Engineer: The target is the auxin-responsive protein SAUR78 from Arabidopsis thaliana. Where does our 67-residue minibinder sit on it?

Target: MAKVGKLTKLKSAMKKWPSFAKNHHHSTSSAAVSDELSEDNNLHVVYVGQTRRPYMLRPDIISHPLFQELVDRSSSRSIEQDREIVVACEVVLFEHLLWMLKSGQEGGSVEELAEFYTY

Starting binder: STEEIIRELVRRARLIARMIKQLIEFIEENRGKLSRSDIEILLKKIEEAMRLLDRTIAEIKELAANN

Analyst: Its two helices meet two largely helical stretches of the target. One presents Leu7, Met14, Trp17 and Phe20, flanked by lysines; the other presents Val92, His96, Trp99, Leu113 and Phe116. All structures and binding outcomes here are computed predictions, not observations.

Engineer: If we make p.Leu23Phe in the binder, do we lose affinity?

Analyst: No, we are predicted to gain it, making this the best design so far. Phenylalanine keeps leucine's contacts with target His96 and Phe116 and also reaches Leu93, probably filling this largely nonpolar patch better.

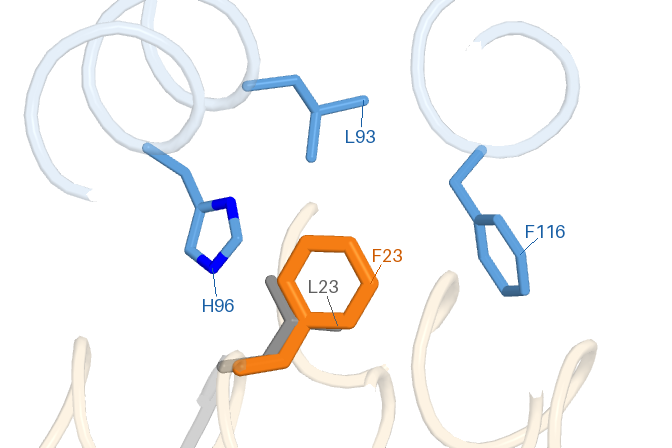
Binder p.Leu23Phe beside target Leu93, His96 and Phe116, with the old side chain gray, the new one orange and target residues blue. Here and below, any dashes link polar atoms that lie close in one sampled model; only those that persist from model to model count as bonds in the text.

Engineer: What's the effect of p.Arg31Phe on binding?

Analyst: Neutral, as modelled, so arginine stays. It only grazes target Leu7, and phenylalanine finds no lasting partner.

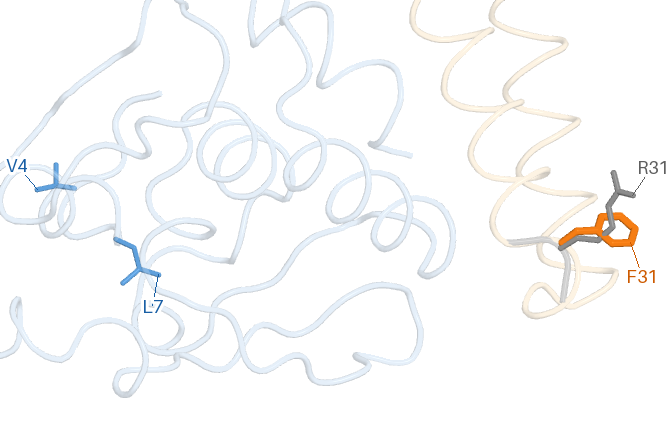
Binder p.Arg31Phe with target Val4 and Leu7.

Engineer: Report the expected outcome of p.Leu15His relative to the best design so far.

Analyst: Likely impaired, so leucine stays. It lies against target Gly107, Glu112 and Leu113. Histidine keeps the last two contacts, but its polar ring probably suits the nonpolar surface of target Leu113 less well.

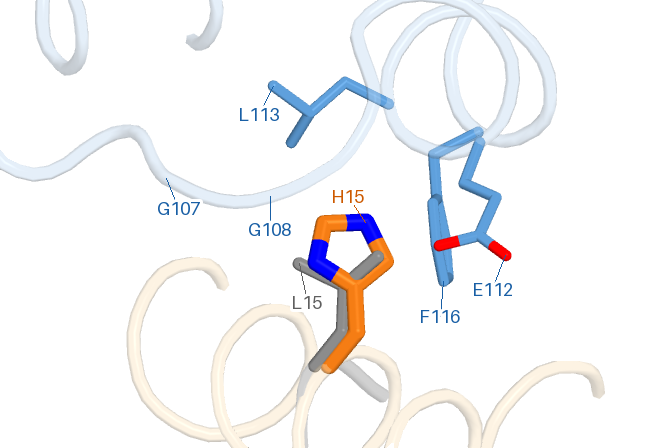
Binder p.Leu15His with target Gly107, Glu112, Leu113 and Phe116.

Engineer: Is p.Arg36Tyr better, worse or the same for binding?

Analyst: The same, by prediction, and it is not kept. Neither side chain holds a target contact from this spot on the second helix, though the binder's placement shifts.

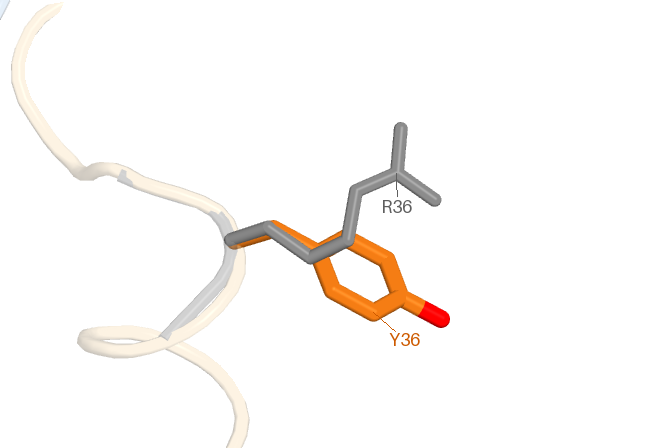
Binder p.Arg36Tyr, with the old binder overlaid on the new pose and no target residue near enough to draw.

Engineer: Does p.Asp38Lys cost us affinity?

Analyst: No, predicted affinity holds, and aspartate stays. Both residues touch target Val92. Lysine adds a salt bridge to target Glu95 but approaches the positive target Arg53, so attraction and repulsion may cancel.

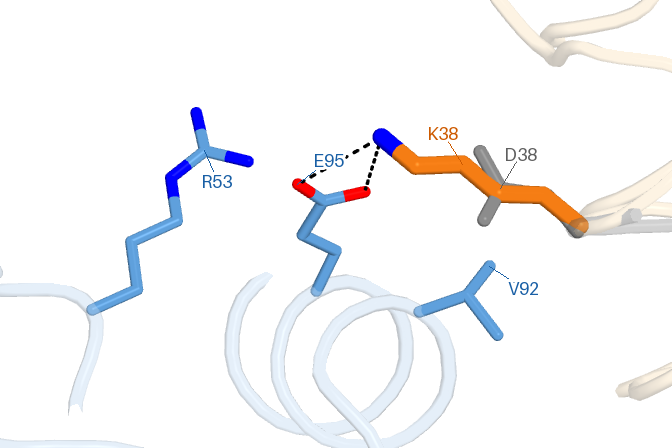
Binder p.Asp38Lys with target Arg53, Val92 and Glu95.

Engineer: Briefly, what's the effect of p.Ala17Tyr?

Analyst: Slightly positive in the prediction, and this candidate becomes the best design so far. Alanine, on the first helix, touches only target Phe20, while tyrosine also reaches Met14, Trp17 and Ala21. The ring plausibly helps by covering more of this hydrophobic surface.

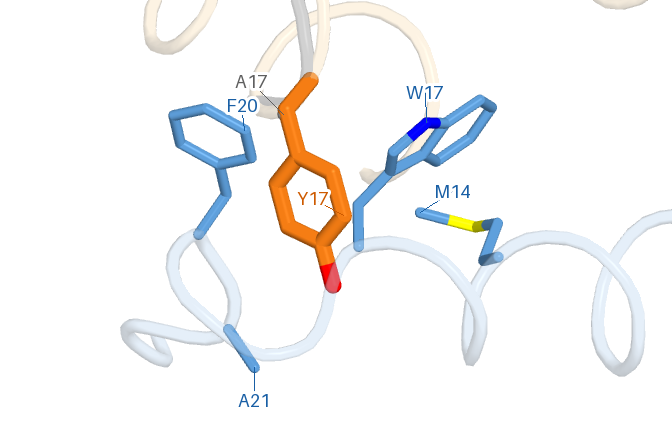
Binder p.Ala17Tyr with target Met14, Trp17, Phe20 and Ala21.

Engineer: Report the expected outcome of p.Lys21Ser against that design.

Analyst: Likely comparable, so lysine stays. Serine gives up a hydrogen bond to target Asn23 and merely brushes Met14, suggesting that the bond contributes little.

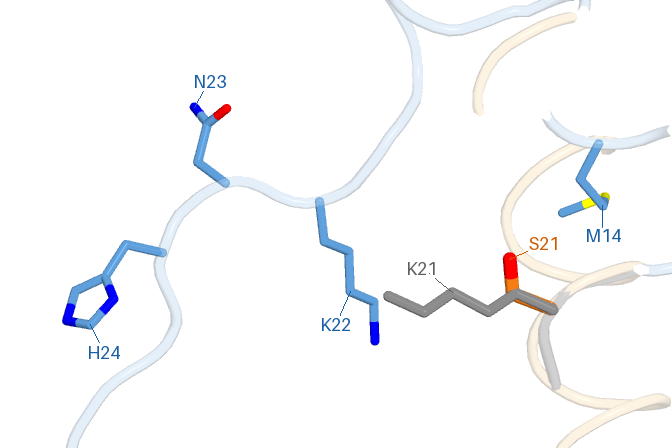
Binder p.Lys21Ser with target Met14, Lys22, Asn23 and His24.

Engineer: Is the p.Phe26Tyr candidate better, worse or the same?

Analyst: The same, as computed, so phenylalanine remains. Either ring rests against target Glu95, His96 and Trp99, and the added hydroxyl finds no hydrogen-bond partner on the target.

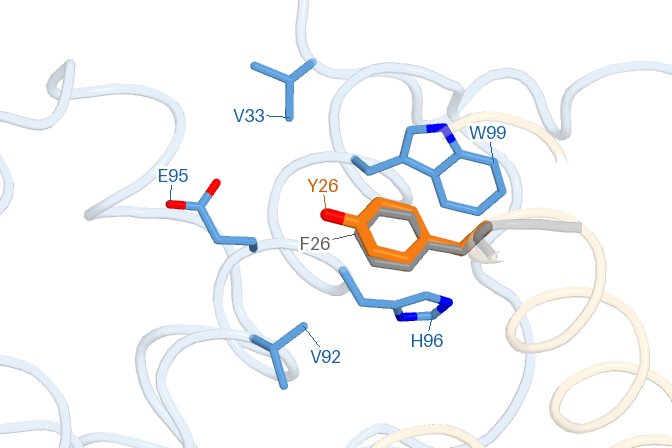
Binder p.Phe26Tyr with target Glu95, His96 and Trp99.

Engineer: If we make p.Arg18Asn, do we lose affinity?

Analyst: No, modelled affinity is kept, though the change is not carried forward. Arginine only skims target Glu106 and Gly107, so little seems lost when the shorter asparagine makes no lasting contact.

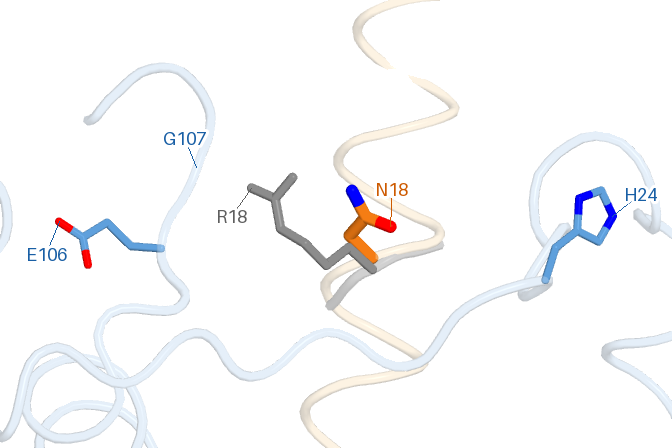
Binder p.Arg18Asn with target His24, Glu106 and Gly107.

Engineer: What does p.Gln22Leu do to binding, in short?

Analyst: The predicted effect is slightly positive, giving a new best design so far. Leucine retains the backbone hydrogen bond to target His96 and the contact with Met100, and adds Trp99 and Gln105. A nonpolar side chain probably suits the neighboring tryptophan and methionine better than an amide does.

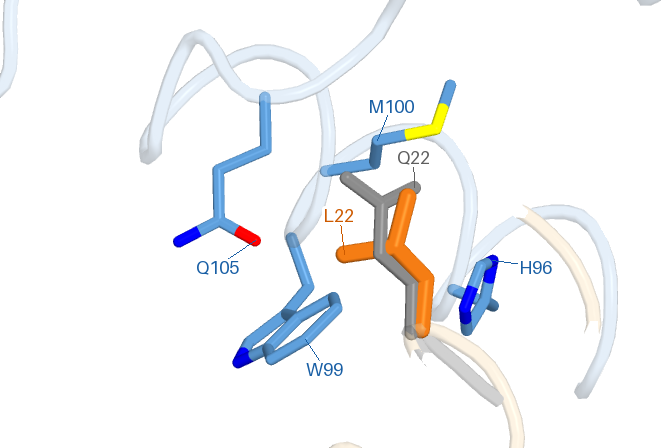
Binder p.Gln22Leu with target His96, Trp99, Met100 and Gln105.

Engineer: Give the expected outcome of p.Leu53Gly relative to that design.

Analyst: Likely comparable, and leucine is retained. Glycine nearly abolishes this second-helix position's contact with target Trp17, and it generally weakens helices. The contacts don't explain why it is tolerated.

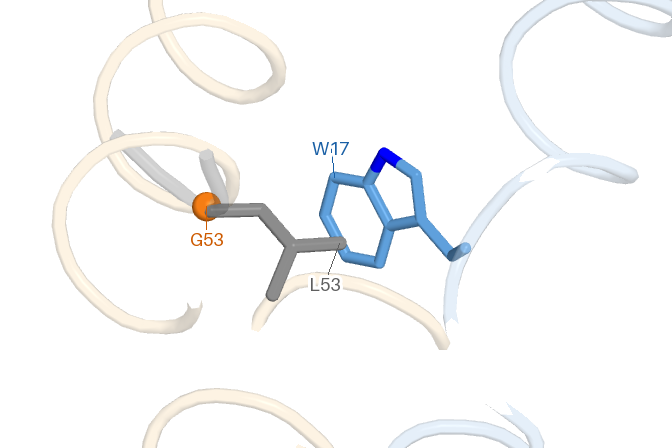
Binder p.Leu53Gly with target Trp17.

Engineer: Is p.Asp54Glu better, worse or the same?

Analyst: The same, by prediction, so aspartate stays. Both acids form a salt bridge with target Lys16. The longer glutamate also touches target Trp17, without evident benefit.

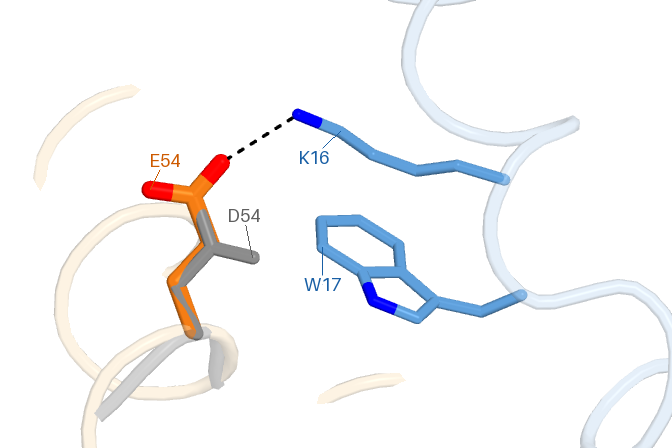
Binder p.Asp54Glu with target Lys16 and Trp17.

Engineer: Do we lose affinity with p.Glu29Leu?

Analyst: No, computed affinity holds, and we keep glutamate. Both lie against target Trp99, but only glutamate hydrogen-bonds to it. Leucine's nonpolar contact may make up for the lost bond.

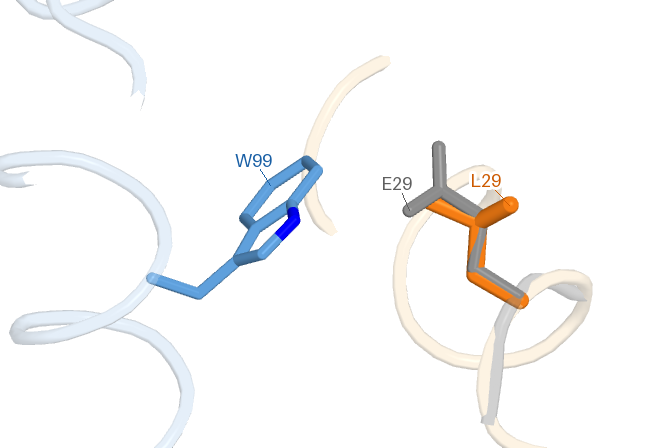
Binder p.Glu29Leu with target Trp99.

Engineer: What's the effect of p.Arg14Val?

Analyst: Neutral, as predicted, so arginine remains. It leans on target Phe20, whereas valine hardly reaches Phe20 or Lys22. Contacts gained elsewhere, such as binder Ile20 with target Trp17, may compensate.

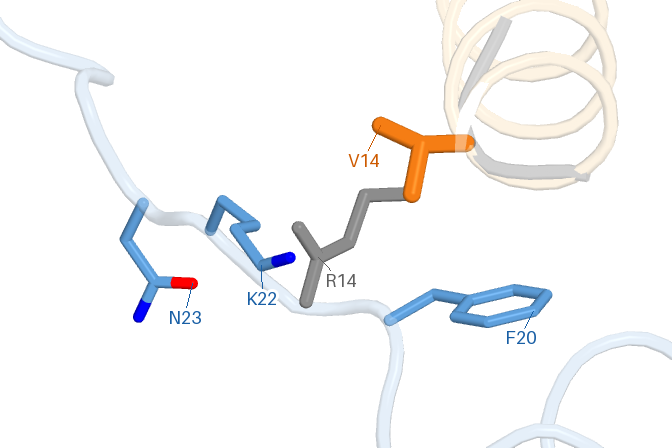
Binder p.Arg14Val with target Phe20, Lys22 and Asn23.

Engineer: Report the expected outcome of p.Arg18His.

Analyst: Likely comparable, so it is set aside. Arginine now just brushes target Gln105 and Gly107. Histidine touches target His24 and His26, and hydrogen-bonds to His26 and the Gln105 backbone. Since asparagine is also neutral, contacts from this position appear to matter little.

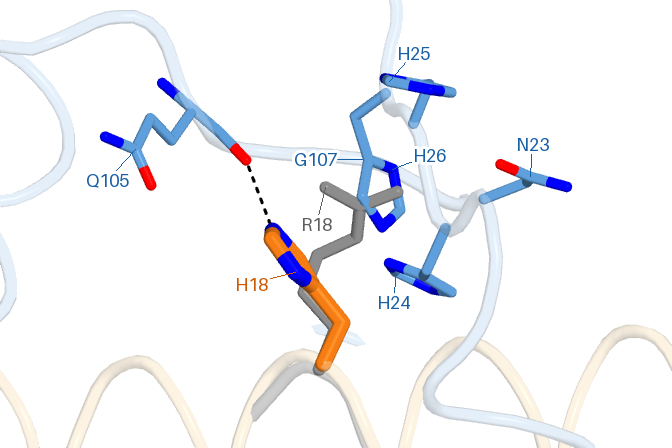
Binder p.Arg18His with target His24, His26, Gln105 and Gly107.

Engineer: Is p.Tyr17Arg better, worse or the same as the best design so far?

Analyst: Worse, as modelled, so tyrosine stays. Arginine hydrogen-bonds to the backbone of target Met14 and Trp17 and touches Met14 and Ser19, but gives up tyrosine's packing against Trp17, Phe20 and Ala21. This patch seems to prefer a broad ring to either a charged chain or a small alanine.

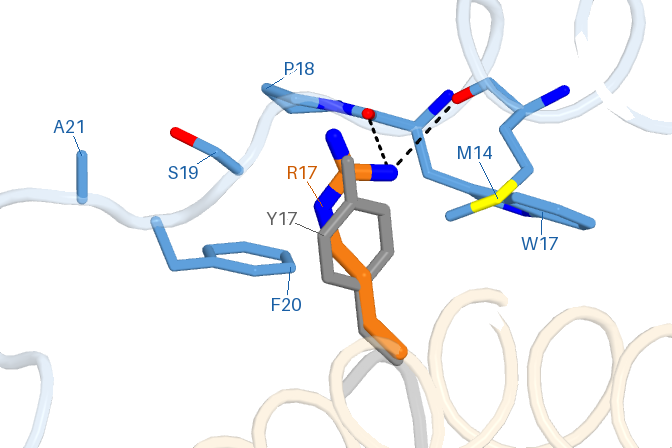
Binder p.Tyr17Arg with target Met14, Trp17, Ser19, Phe20 and Ala21.

Engineer: If we make p.Met50Tyr, does affinity fall?

Analyst: No, it is predicted to hold, and methionine stays. Methionine nestles against target Leu10, Ala13 and Trp17, while tyrosine has no stable contact and the binder shifts. The contacts leave this tolerance unexplained.

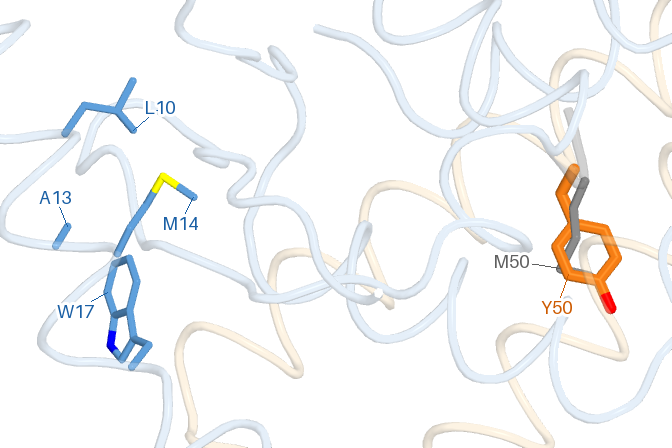
Binder p.Met50Tyr with target Leu10, Ala13, Met14 and Trp17.

Engineer: What's the effect of p.Leu34Phe?

Analyst: Neutral, as computed, so leucine remains. From the loop between the binder's helices, it only grazes target Val92. Phenylalanine settles against target Val92 and Glu95, but that extra contact brings no clear gain.

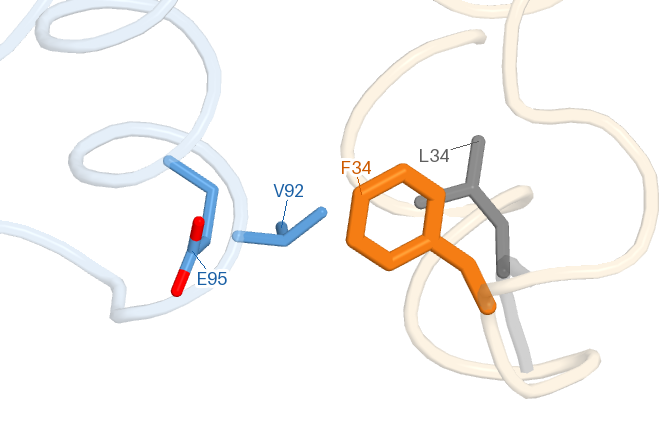
Binder p.Leu34Phe with target Val92 and Glu95.

Engineer: Which design is best overall?

Analyst: The one carrying p.Ala17Tyr/p.Gln22Leu/p.Leu23Phe. It is predicted to bind far better than the start, and its interface is modelled with confidence.

Final binder: STEEIIRELVRRARLIYRMIKLFIEFIEENRGKLSRSDIEILLKKIEEAMRLLDRTIAEIKELAANN

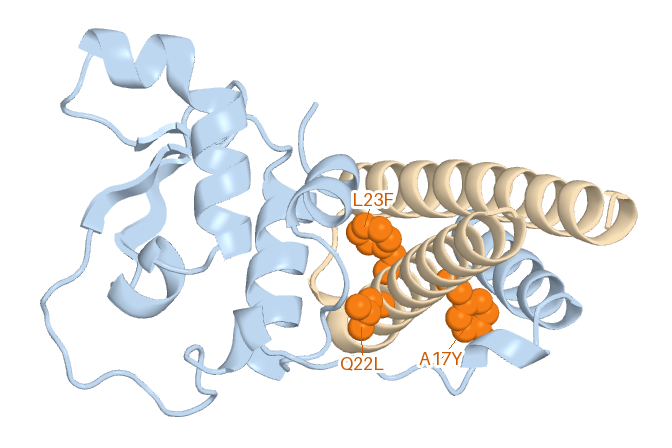
The whole final complex, with the target pale blue, the binder pale orange and the side chains from p.Ala17Tyr/p.Gln22Leu/p.Leu23Phe as orange spheres.

Engineer: What does this target want from a binder?

Analyst: The predictions favor aromatic and nonpolar side chains along the binder's first helix. Position 23 suits a ring reaching target Leu93, His96 and Phe116, and position 15 suits leucine beside target Leu113. Smaller gains come from tyrosine at 17, over target Met14, Trp17 and Phe20, and leucine at 22, beside target Trp99 and Met100.

Binder Met19, Ile24 and Phe26 extend that nonpolar face, as do Ile41, Leu43 and Ile57 on the second helix. Around it, binder Glu28, Glu40, Glu47 and Asp54 pair with target lysines, and binder Arg11 and Arg12 with target Glu112. These supporting roles are inferred from modelled contacts.

The predictions disfavor histidine at binder position 15 and arginine at 17, which argues against trading hydrophobic packing there for polar groups, even ones that add hydrogen bonds. Extra contacts at binder positions 18, 34, 38 and 54 bring no clear predicted benefit, so what seems to count is how well the first helix covers the target's hydrophobic patches.